# Antibody Fv design against a bacterial DUF5615 domain-containing protein

A glutamate on a loop stood out as the lone acidic residue in a site otherwise rich in asparagine, glutamine and arginine. That site belonged to the target, a bacterial DUF5615 domain-containing protein, and the binder was an antibody Fv.

Target sequence: MIKFLADENFNNQIVRGILRQNPDIDLVRVQDVNLSGFDDPTVLDWAAKQERIVLTHDVATMITFAYQRIQVGLSMPGLFEVSRRVPVGLAIEEIILIAECSLEGEWEGQVRFLPLR

Starting Fv: VH: EVQLQESGPSLVKPSQTLSLTCSVTGDTSSLNQLSWIRKFPGNKLEYMGYIDVPGSTYYHPSLKSRISITRDTSKNQYYLQLNSVTTEDTATYYCASYSGSVWGAGTTVTVSS VL: DIVLTQSPATLSVTPGDSVSLSCRASQSVYNNLHWYQQKSHESPRLLIKYIDELESGIPSRFSGSGSGTDFTLSINSVETEDFGMYFCQQSEDKPYTFGGGTKLEIK

A model of the two together, with the target as the first chain:
Amino acid sequence: MIKFLADENFNNQIVRGILRQNPDIDLVRVQDVNLSGFDDPTVLDWAAKQERIVLTHDVATMITFAYQRIQVGLSMPGLFEVSRRVPVGLAIEEIILIAECSLEGEWEGQVRFLPLR
Amino acid sequence: EVQLQESGPSLVKPSQTLSLTCSVTGDTSSLNQLSWIRKFPGNKLEYMGYIDVPGSTYYHPSLKSRISITRDTSKNQYYLQLNSVTTEDTATYYCASYSGSVWGAGTTVTVSS
Amino acid sequence: DIVLTQSPATLSVTPGDSVSLSCRASQSVYNNLHWYQQKSHESPRLLIKYIDELESGIPSRFSGSGSGTDFTLSINSVETEDFGMYFCQQSEDKPYTFGGGTKLEIK
């Protein structure tokens, strides 16, 4: 089953909604693993070593550093960006669908914007 | 759990350097960043900056020209230096974990002639 | 800098009353809003992190709510040990900032 890391300011209502609907999903937050305040390259490196897909609302620095990892050949298990304008319920449904239906490694090297299309 | 304790002078003259030490005891492996915060007379709190375990620092922009936060990992000690102090630097100084879950007892520093 | 404005500045209550303290941010701080208590001659004590997550060891009569720019700390049935200063703090954007505080005092 694929695993997630939600960055520090990822909407807590989305995190709670995911885990309430499917408590078997392996999702941790940056603040849960003592990464609060660390820069984006450090968070991405930790996520890669833990084989975790990053969930973020950040369209700027996080995505830039994710592409930089890919360009130099470093592991990047995946990154999903969710606009803050996406309804919480839709974000929850999309992430649960990805968690339940994806193959391991399917998102390696990919930066995707939710909802998928 | 981890414990934090500040130490240093209680009185510093204007234009001198304020130097404080934060000593860390207990489960030091749980501390990944150490912050310095000060409380001015009148209950105003200021987040001064932090240092992480690799040694990277962040400083409040208004202090950046005068502040240095360092550490000695072999002693489990963290240091605050504030150069060229004025009476406006009179405050109670705290070290704290980044999350704010653990604070030192604080040390009051008066800057006066 | 993100300015956090706390109101009221002073709140006088009798033990057993329920109270709400306000913190308003000059711009959105998303999840990154935290609440501290500070009693006389003590260090600040973290009560609530990330808007509404109760810190370990904090009584359940404390709760947090809000979103974006508007946040509330609630104390259900104030106890005598609750009197003191309350500060909100944001960690969304540097420099991290604190509110000016609300003093909770006995009526």

Every structure and every effect on binding described here was predicted by computation, and none was measured. Binder residues carry H: for the heavy chain or L: for the light chain, while target residues have no prefix. Numbering runs sequentially along each chain and follows no antibody scheme.

In the starting model, the light chain faced the target's Glu8 to Phe10 loop, along with Asn12, Arg16, Arg29 and Arg84. The heavy chain lay against the loop from Asn34 to Phe38.

## 1. L:N32K

The mutation L:N32K in CDR-L1 was expected to help, and this variant became the current lead. L:Asn32 had only grazed Glu8 and Asn9, whereas the longer lysine lay against both and formed a salt bridge with Glu8.

Elsewhere, L:Tyr30 settled against Asn9, and the backbones of L:Asn31 and H:Ser30 gained hydrogen bonds to Asn9 and Asn34, respectively. Placing a positive charge within reach of the target's carboxylate was the likeliest source of the gain.

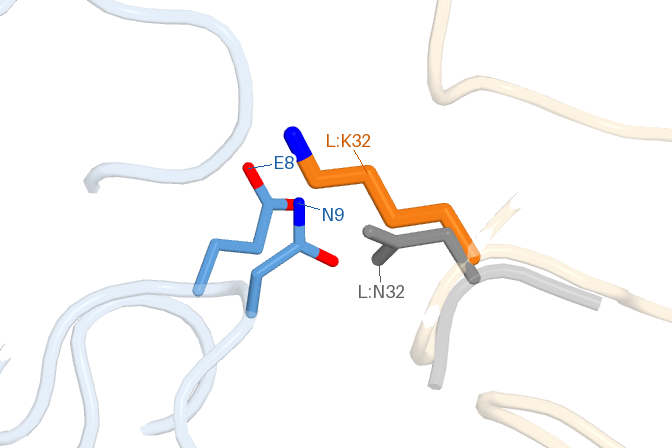
L:N32K beside Glu8 and Asn9, with the old side chain in gray, the new one in orange and target residues in blue. Each close-up shows one of several predicted models, with close polar atoms joined by dashes; the text counts only contacts that most of the models share.

## 2. L:Y30R and L:Y50P

Together, L:Y30R in CDR-L1 and L:Y50P in CDR-L2 were expected to hurt severely, and neither was kept. In the current lead, L:Tyr30 rested against Asn9 and Arg84, while L:Tyr50 hydrogen-bonded to Glu8 and Ser36 and lay against Glu8 and Gln31. The variant could not be placed reliably on the target.

Arginine might have been repelled by Arg84, and proline offered neither an aromatic ring nor a hydroxyl. Because the mutations came together, their effects could not be separated.

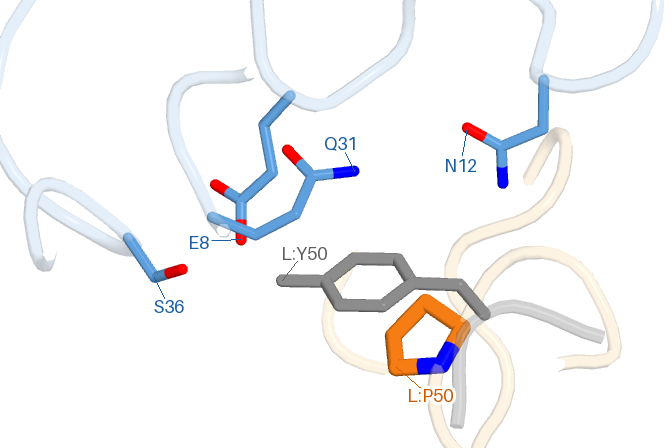
L:Y50P, laid onto the earlier design's pose, with Glu8, Asn12, Gln31 and Ser36.

## 3. L:K32F

L:K32F was expected to hurt badly, so the lysine stayed. Where L:Lys32 had paired with Glu8 and touched Asn9, phenylalanine left the model without a trustworthy binding geometry. The mutation removed the positive charge and put a rigid, nonpolar ring in its place, probably a poor neighbor for a carboxylate and an amide.

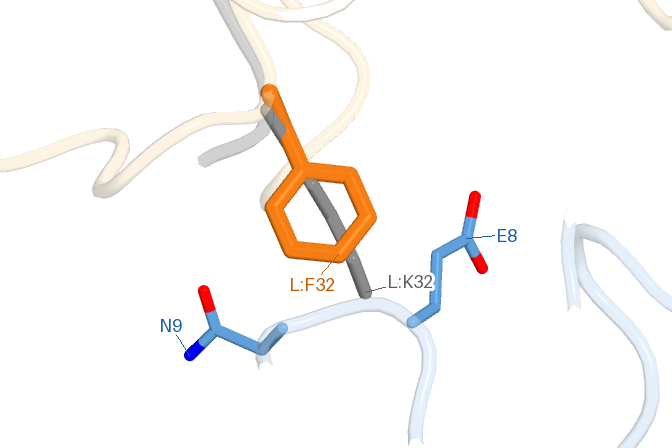
L:K32F with the target's Glu8 and Asn9.

## 4. L:Y30L

The leucine variant L:Y30L was expected to hurt and was set aside. Leucine kept the tyrosine's contact with Asn9 but no longer reached Arg84. Hydrogen bonding between L:Asn31 and Asn9 also disappeared, as did the bond from the H:Ser30 backbone to Asn34. A shorter, purely aliphatic side chain seemed unable to span the polar surface between Asn9 and Arg84.

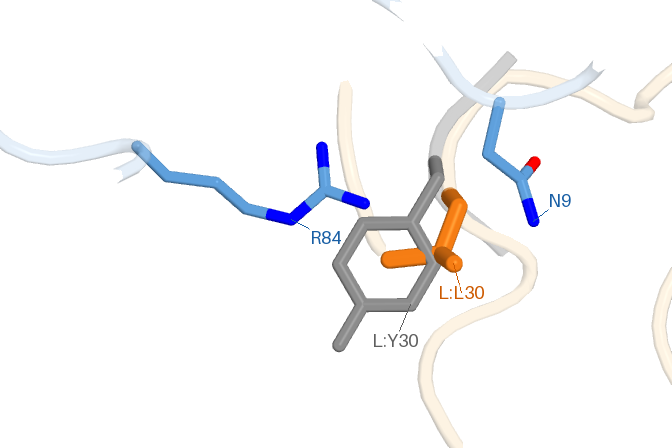
L:Y30L shown with Asn9 and Arg84.

## 5. L:Y50R

On its own, L:Y50R was expected to hurt greatly, and the current lead stood. No dependable complex emerged to replace the one in which L:Tyr50 met Glu8, Gln31 and Ser36.

Arginine might have looked like a natural partner for Glu8, but L:Lys32 already supplied that charge, and the target's Arg29 was nearby. The position more probably needed the tyrosine's flat ring and well-placed hydroxyl.

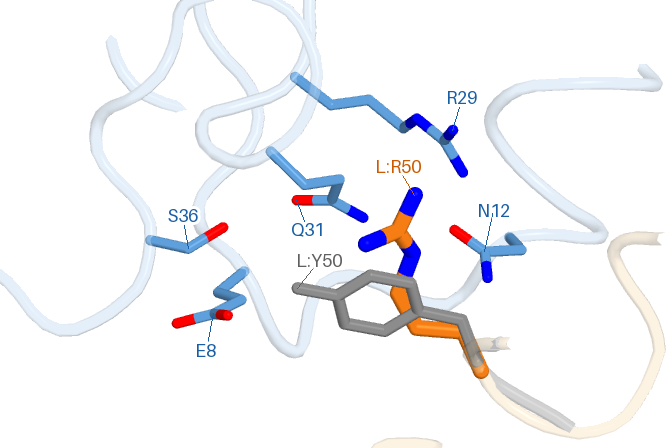
L:Y50R, superposed on the earlier design's pose, among Glu8, Asn12, Arg29, Gln31 and Ser36.

## 6. H:D52N

In CDR-H2, H:D52N was expected to help, and it joined L:N32K in the current lead. H:Asp52 had lain against Phe38, while the asparagine only brushed that ring, so the contacts did not explain the gain. One possibility was that a neutral amide cost less than a charged carboxylate to shield from water beside a hydrophobic residue.

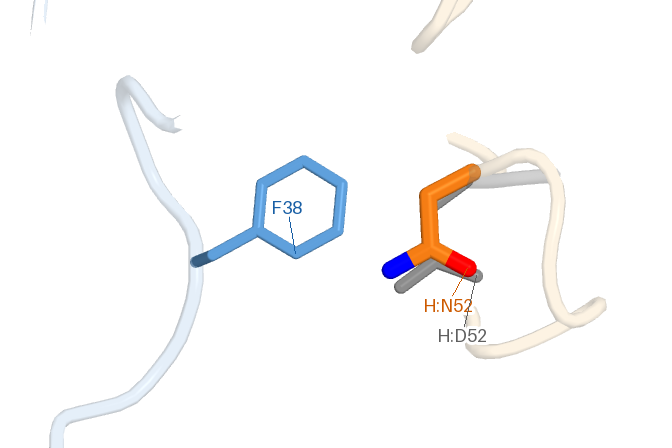
H:D52N next to the target's Phe38.

## 7. H:Y98N

Shrinking a CDR-H3 side chain with H:Y98N was expected to hurt, and the tyrosine was retained. H:Tyr98 had covered Ser36 and Gly37, but asparagine made no lasting contact with the target. H:Gln33 also lost its hydrogen bond to the Ser36 backbone and its contact with Phe38.

Glycine leaves the main chain exposed for a ring to lie on. Losing that fit may have loosened the heavy chain's hold on the surrounding loop.

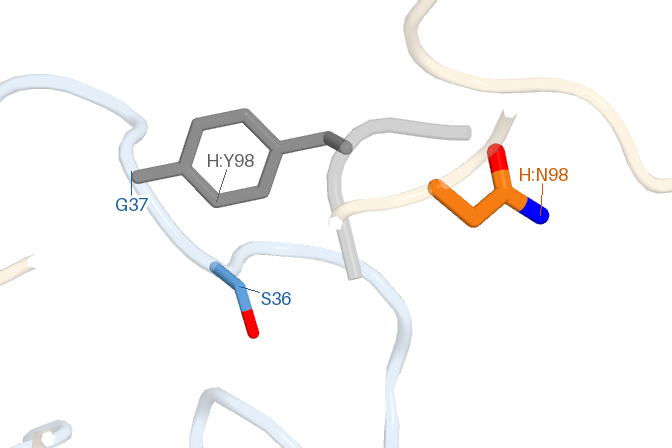
H:Y98N with Ser36 and Gly37.

## 8. L:E92I

L:E92I, in CDR-L3, was expected to hurt sharply and was dropped. L:Glu92 had accepted a hydrogen bond from Asn9, and with isoleucine the placement of the Fv became uncertain. A branched hydrocarbon could not make that bond. The glutamate may also have mattered in other ways, since its modest contact did not obviously account for so large a loss.

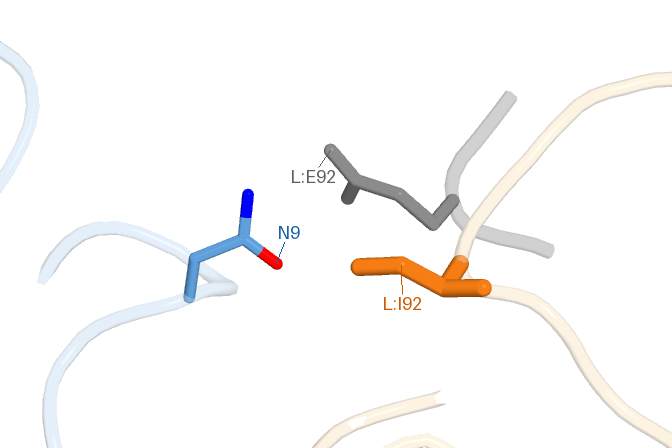
L:E92I beside the target's Asn9.

## 9. H:Y98W

A larger ring, introduced by H:Y98W, was expected to hurt, leaving the current lead unchanged. Tryptophan lay over Ser36 and Gly37 just as tyrosine had, so the contacts offered no explanation. Taken with the asparagine result, this suggested a preference for a ring of about tyrosine's size.

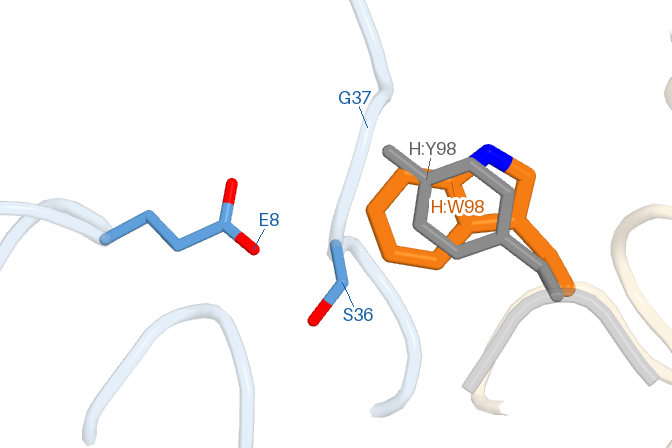
H:Y98W with Glu8, Ser36 and Gly37.

## 10. L:Y50K

The lysine of L:Y50K was expected to hurt heavily, and L:Tyr50 remained. The model found no convincing arrangement without the tyrosine's hydrogen bonds to Glu8 and Ser36 and its fit against Gln31. As with arginine, a flexible positive side chain appeared to be no substitute for a rigid ring bearing a hydroxyl.

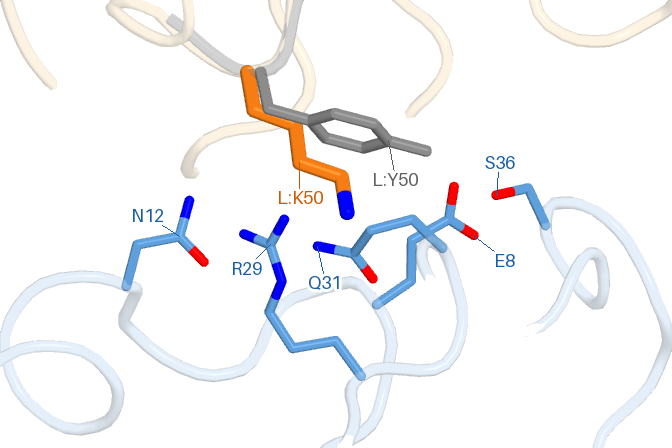
L:Y50K, overlaid on the earlier design's pose, with Glu8, Asn12, Arg29, Gln31 and Ser36.

## 11. L:N31Q

Lengthening a CDR-L1 amide through L:N31Q was expected to help, and the variant took over as the current lead. L:Asn31 had hydrogen-bonded to the backbones of Glu8, Asn9 and Phe10. Glutamine kept the bonds to Glu8 and Phe10 but traded Asn9 for Asn12, bonding to its backbone and resting against it. L:Tyr30 lost touch with Asn9 as well.

The extra methylene apparently let the amide reach from the target's loop to the adjoining helix while keeping both donor and acceptor groups.

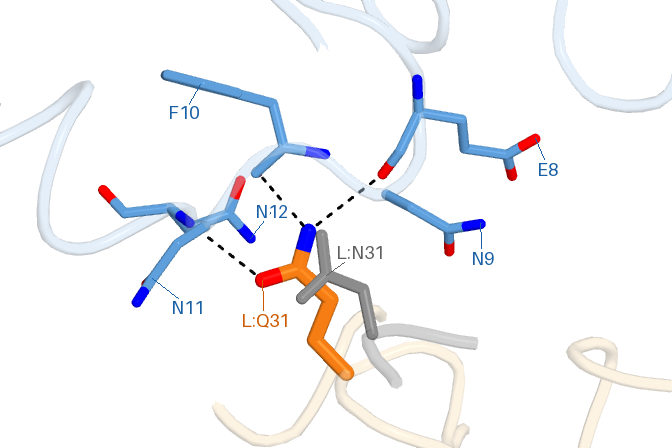
L:N31Q along Glu8, Asn9, Phe10, Asn11 and Asn12.

## 12. L:Y30Q

L:Y30Q was expected to make little difference, so the current lead kept its tyrosine. By then L:Tyr30 touched only Arg84, whereas glutamine hydrogen-bonded to Arg84 and lay against Asn9. Its neighbor L:Gln31 shifted its packing from Asn12 to Asn9.

These exchanges seemed to balance. Unlike leucine, glutamine preserved a link to Arg84, which may be why it was tolerated.

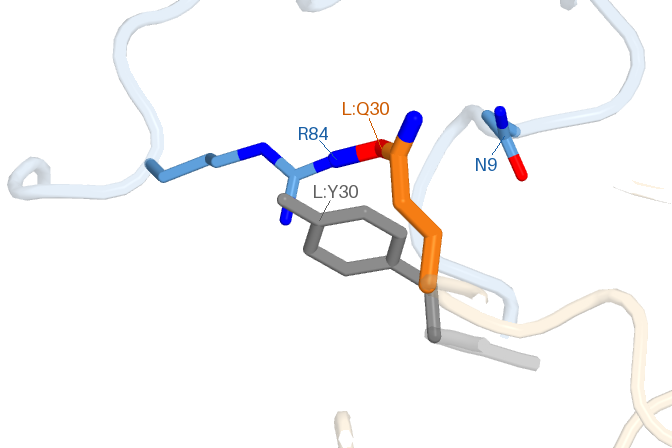
L:Y30Q with the target's Asn9 and Arg84.

## 13. L:Q31S

Cutting the side chain back with L:Q31S was expected to hurt a great deal, and glutamine stayed. Serine only skimmed Glu8 and Asn9, making none of the glutamine's bonds to the backbones of Glu8, Phe10 and Asn12. L:Tyr30 regained Asn9, but L:Glu53 lost its salt bridge to Arg16. Polarity alone was apparently insufficient without the length to reach the target's main chain.

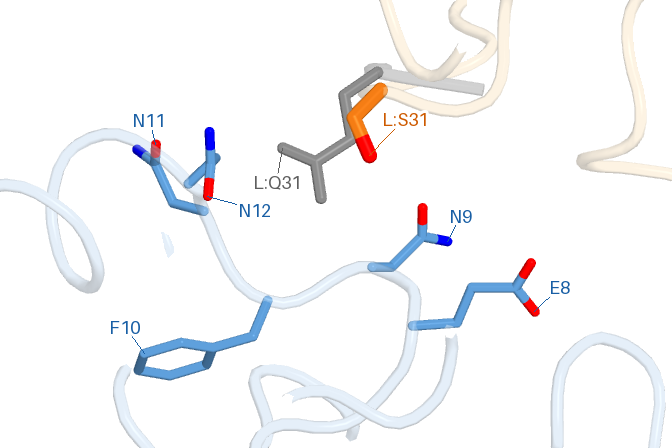
L:Q31S beside the stretch from Glu8 to Asn12.

## 14. L:D52R

The CDR-L2 charge reversal L:D52R was expected to hurt severely and was not carried forward. L:Asp52 had formed a salt bridge with Arg16 on a target helix, and the arginine variant yielded no credible docked structure. Turning an attractive pair into adjacent positive charges was the most plausible cause.

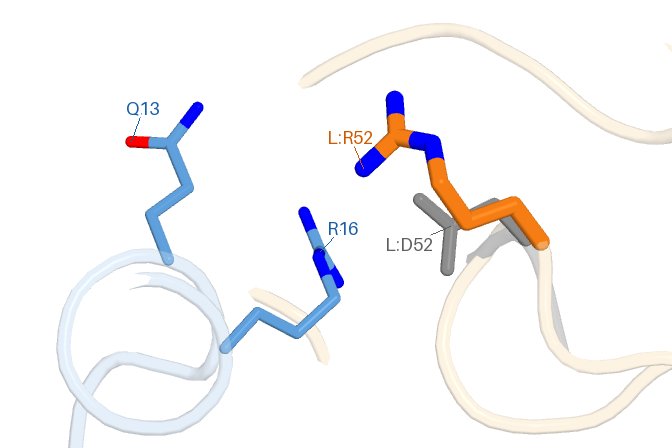
L:D52R with Gln13 and Arg16.

## 15. H:Y98F and L:Y30Q

The pairing of H:Y98F with L:Y30Q was expected neither to help nor to hurt appreciably, and it was not adopted. Phenylalanine covered Ser36 and Gly37 as tyrosine had, and L:Gln30 again touched Asn9 and hydrogen-bonded to Arg84. L:Gln31 gained contact with Asn9, while L:Glu53 lost its links to Asn12 and Arg16.

Since L:Y30Q alone had also been neutral, the hydroxyl of H:Tyr98 appeared dispensable.

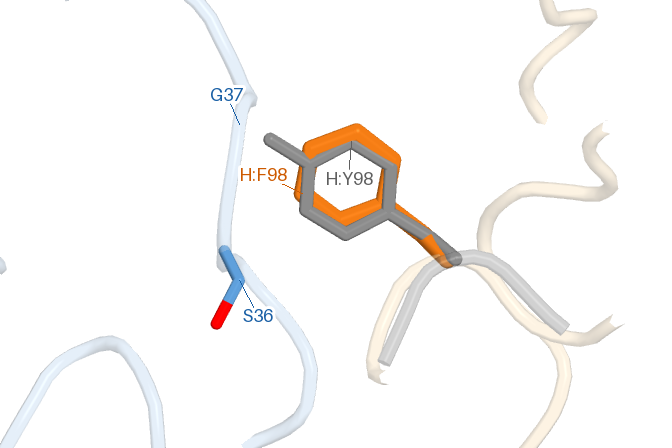
H:Y98F shown with Ser36 and Gly37.

## 16. H:P54L and L:Y30Q

Combining H:P54L in CDR-H2 with L:Y30Q was expected to help, and both mutations entered the current lead. H:Pro54 had scarcely reached Phe38, whereas leucine sat against its ring. L:Gln30 once more replaced the tyrosine's packing against Arg84 with a hydrogen bond, and both it and L:Gln31 touched Asn9.

L:Y30Q alone had changed little in the same background, so the gain most likely came from leucine's hydrophobic contact with Phe38. H:P54L was never tried alone, however, and some dependence on the glutamine remained possible.

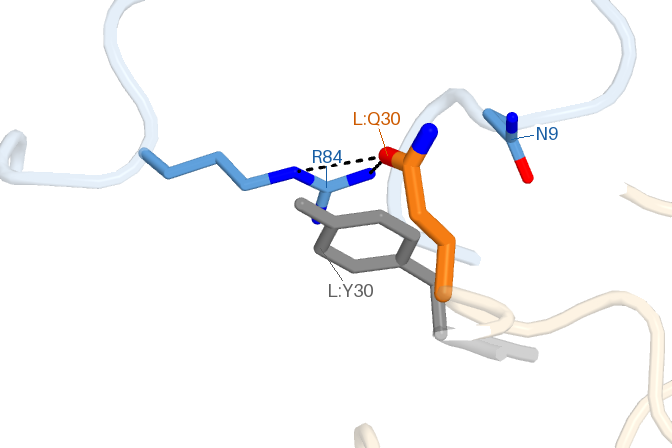
L:Y30Q next to Asn9 and Arg84.

## The final design

The best design overall was variant 16, which carried L:Y30Q, L:N31Q, L:N32K, H:D52N and H:P54L. Its predicted binding was far better than that of the starting Fv, and its interface was modelled with confidence.

Final Fv: VH: EVQLQESGPSLVKPSQTLSLTCSVTGDTSSLNQLSWIRKFPGNKLEYMGYINVLGSTYYHPSLKSRISITRDTSKNQYYLQLNSVTTEDTATYYCASYSGSVWGAGTTVTVSS VL: DIVLTQSPATLSVTPGDSVSLSCRASQSVQQKLHWYQQKSHESPRLLIKYIDELESGIPSRFSGSGSGTDFTLSINSVETEDFGMYFCQQSEDKPYTFGGGTKLEIK

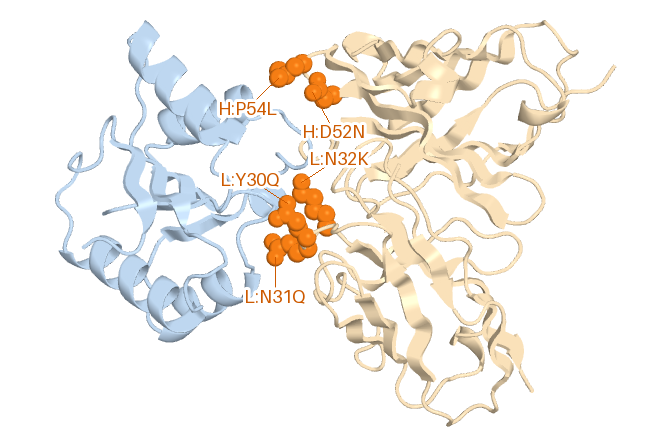
The whole final complex, with the target in pale blue, the binder in pale orange and side chains that differ from the start as orange spheres.

## What this target wanted from a binder

Around Glu8, the predictions favored polar side chains with the reach to meet specific partners. These were L:Lys32 for the salt bridge, L:Gln31 for the backbones of Glu8, Phe10 and Asn12, and L:Tyr50 for Glu8, Gln31 and Ser36. L:Glu92 suited Asn9, and either glutamine or tyrosine at L:30 served Arg84. The acidic L:Asp52 and L:Glu53 paired with Arg16, and L:Glu53, which was never mutated, also met Arg29.

On the heavy-chain side, the predictions favored tyrosine or phenylalanine at H:98 over Ser36 and Gly37, and uncharged neighbors for Phe38, namely H:Asn52 and the hydrophobic H:Leu54. H:Asn32 and H:Gln33 bonded to that loop's backbone, though no alternatives were tried.

The largest predicted losses came from nonpolar residues at L:32 or L:92, positive charges at L:50 or L:52, a short side chain at L:31, and L:Y30R combined with L:Y50P. Leucine at L:30 and either asparagine or tryptophan at H:98 were also disfavored, though less strongly.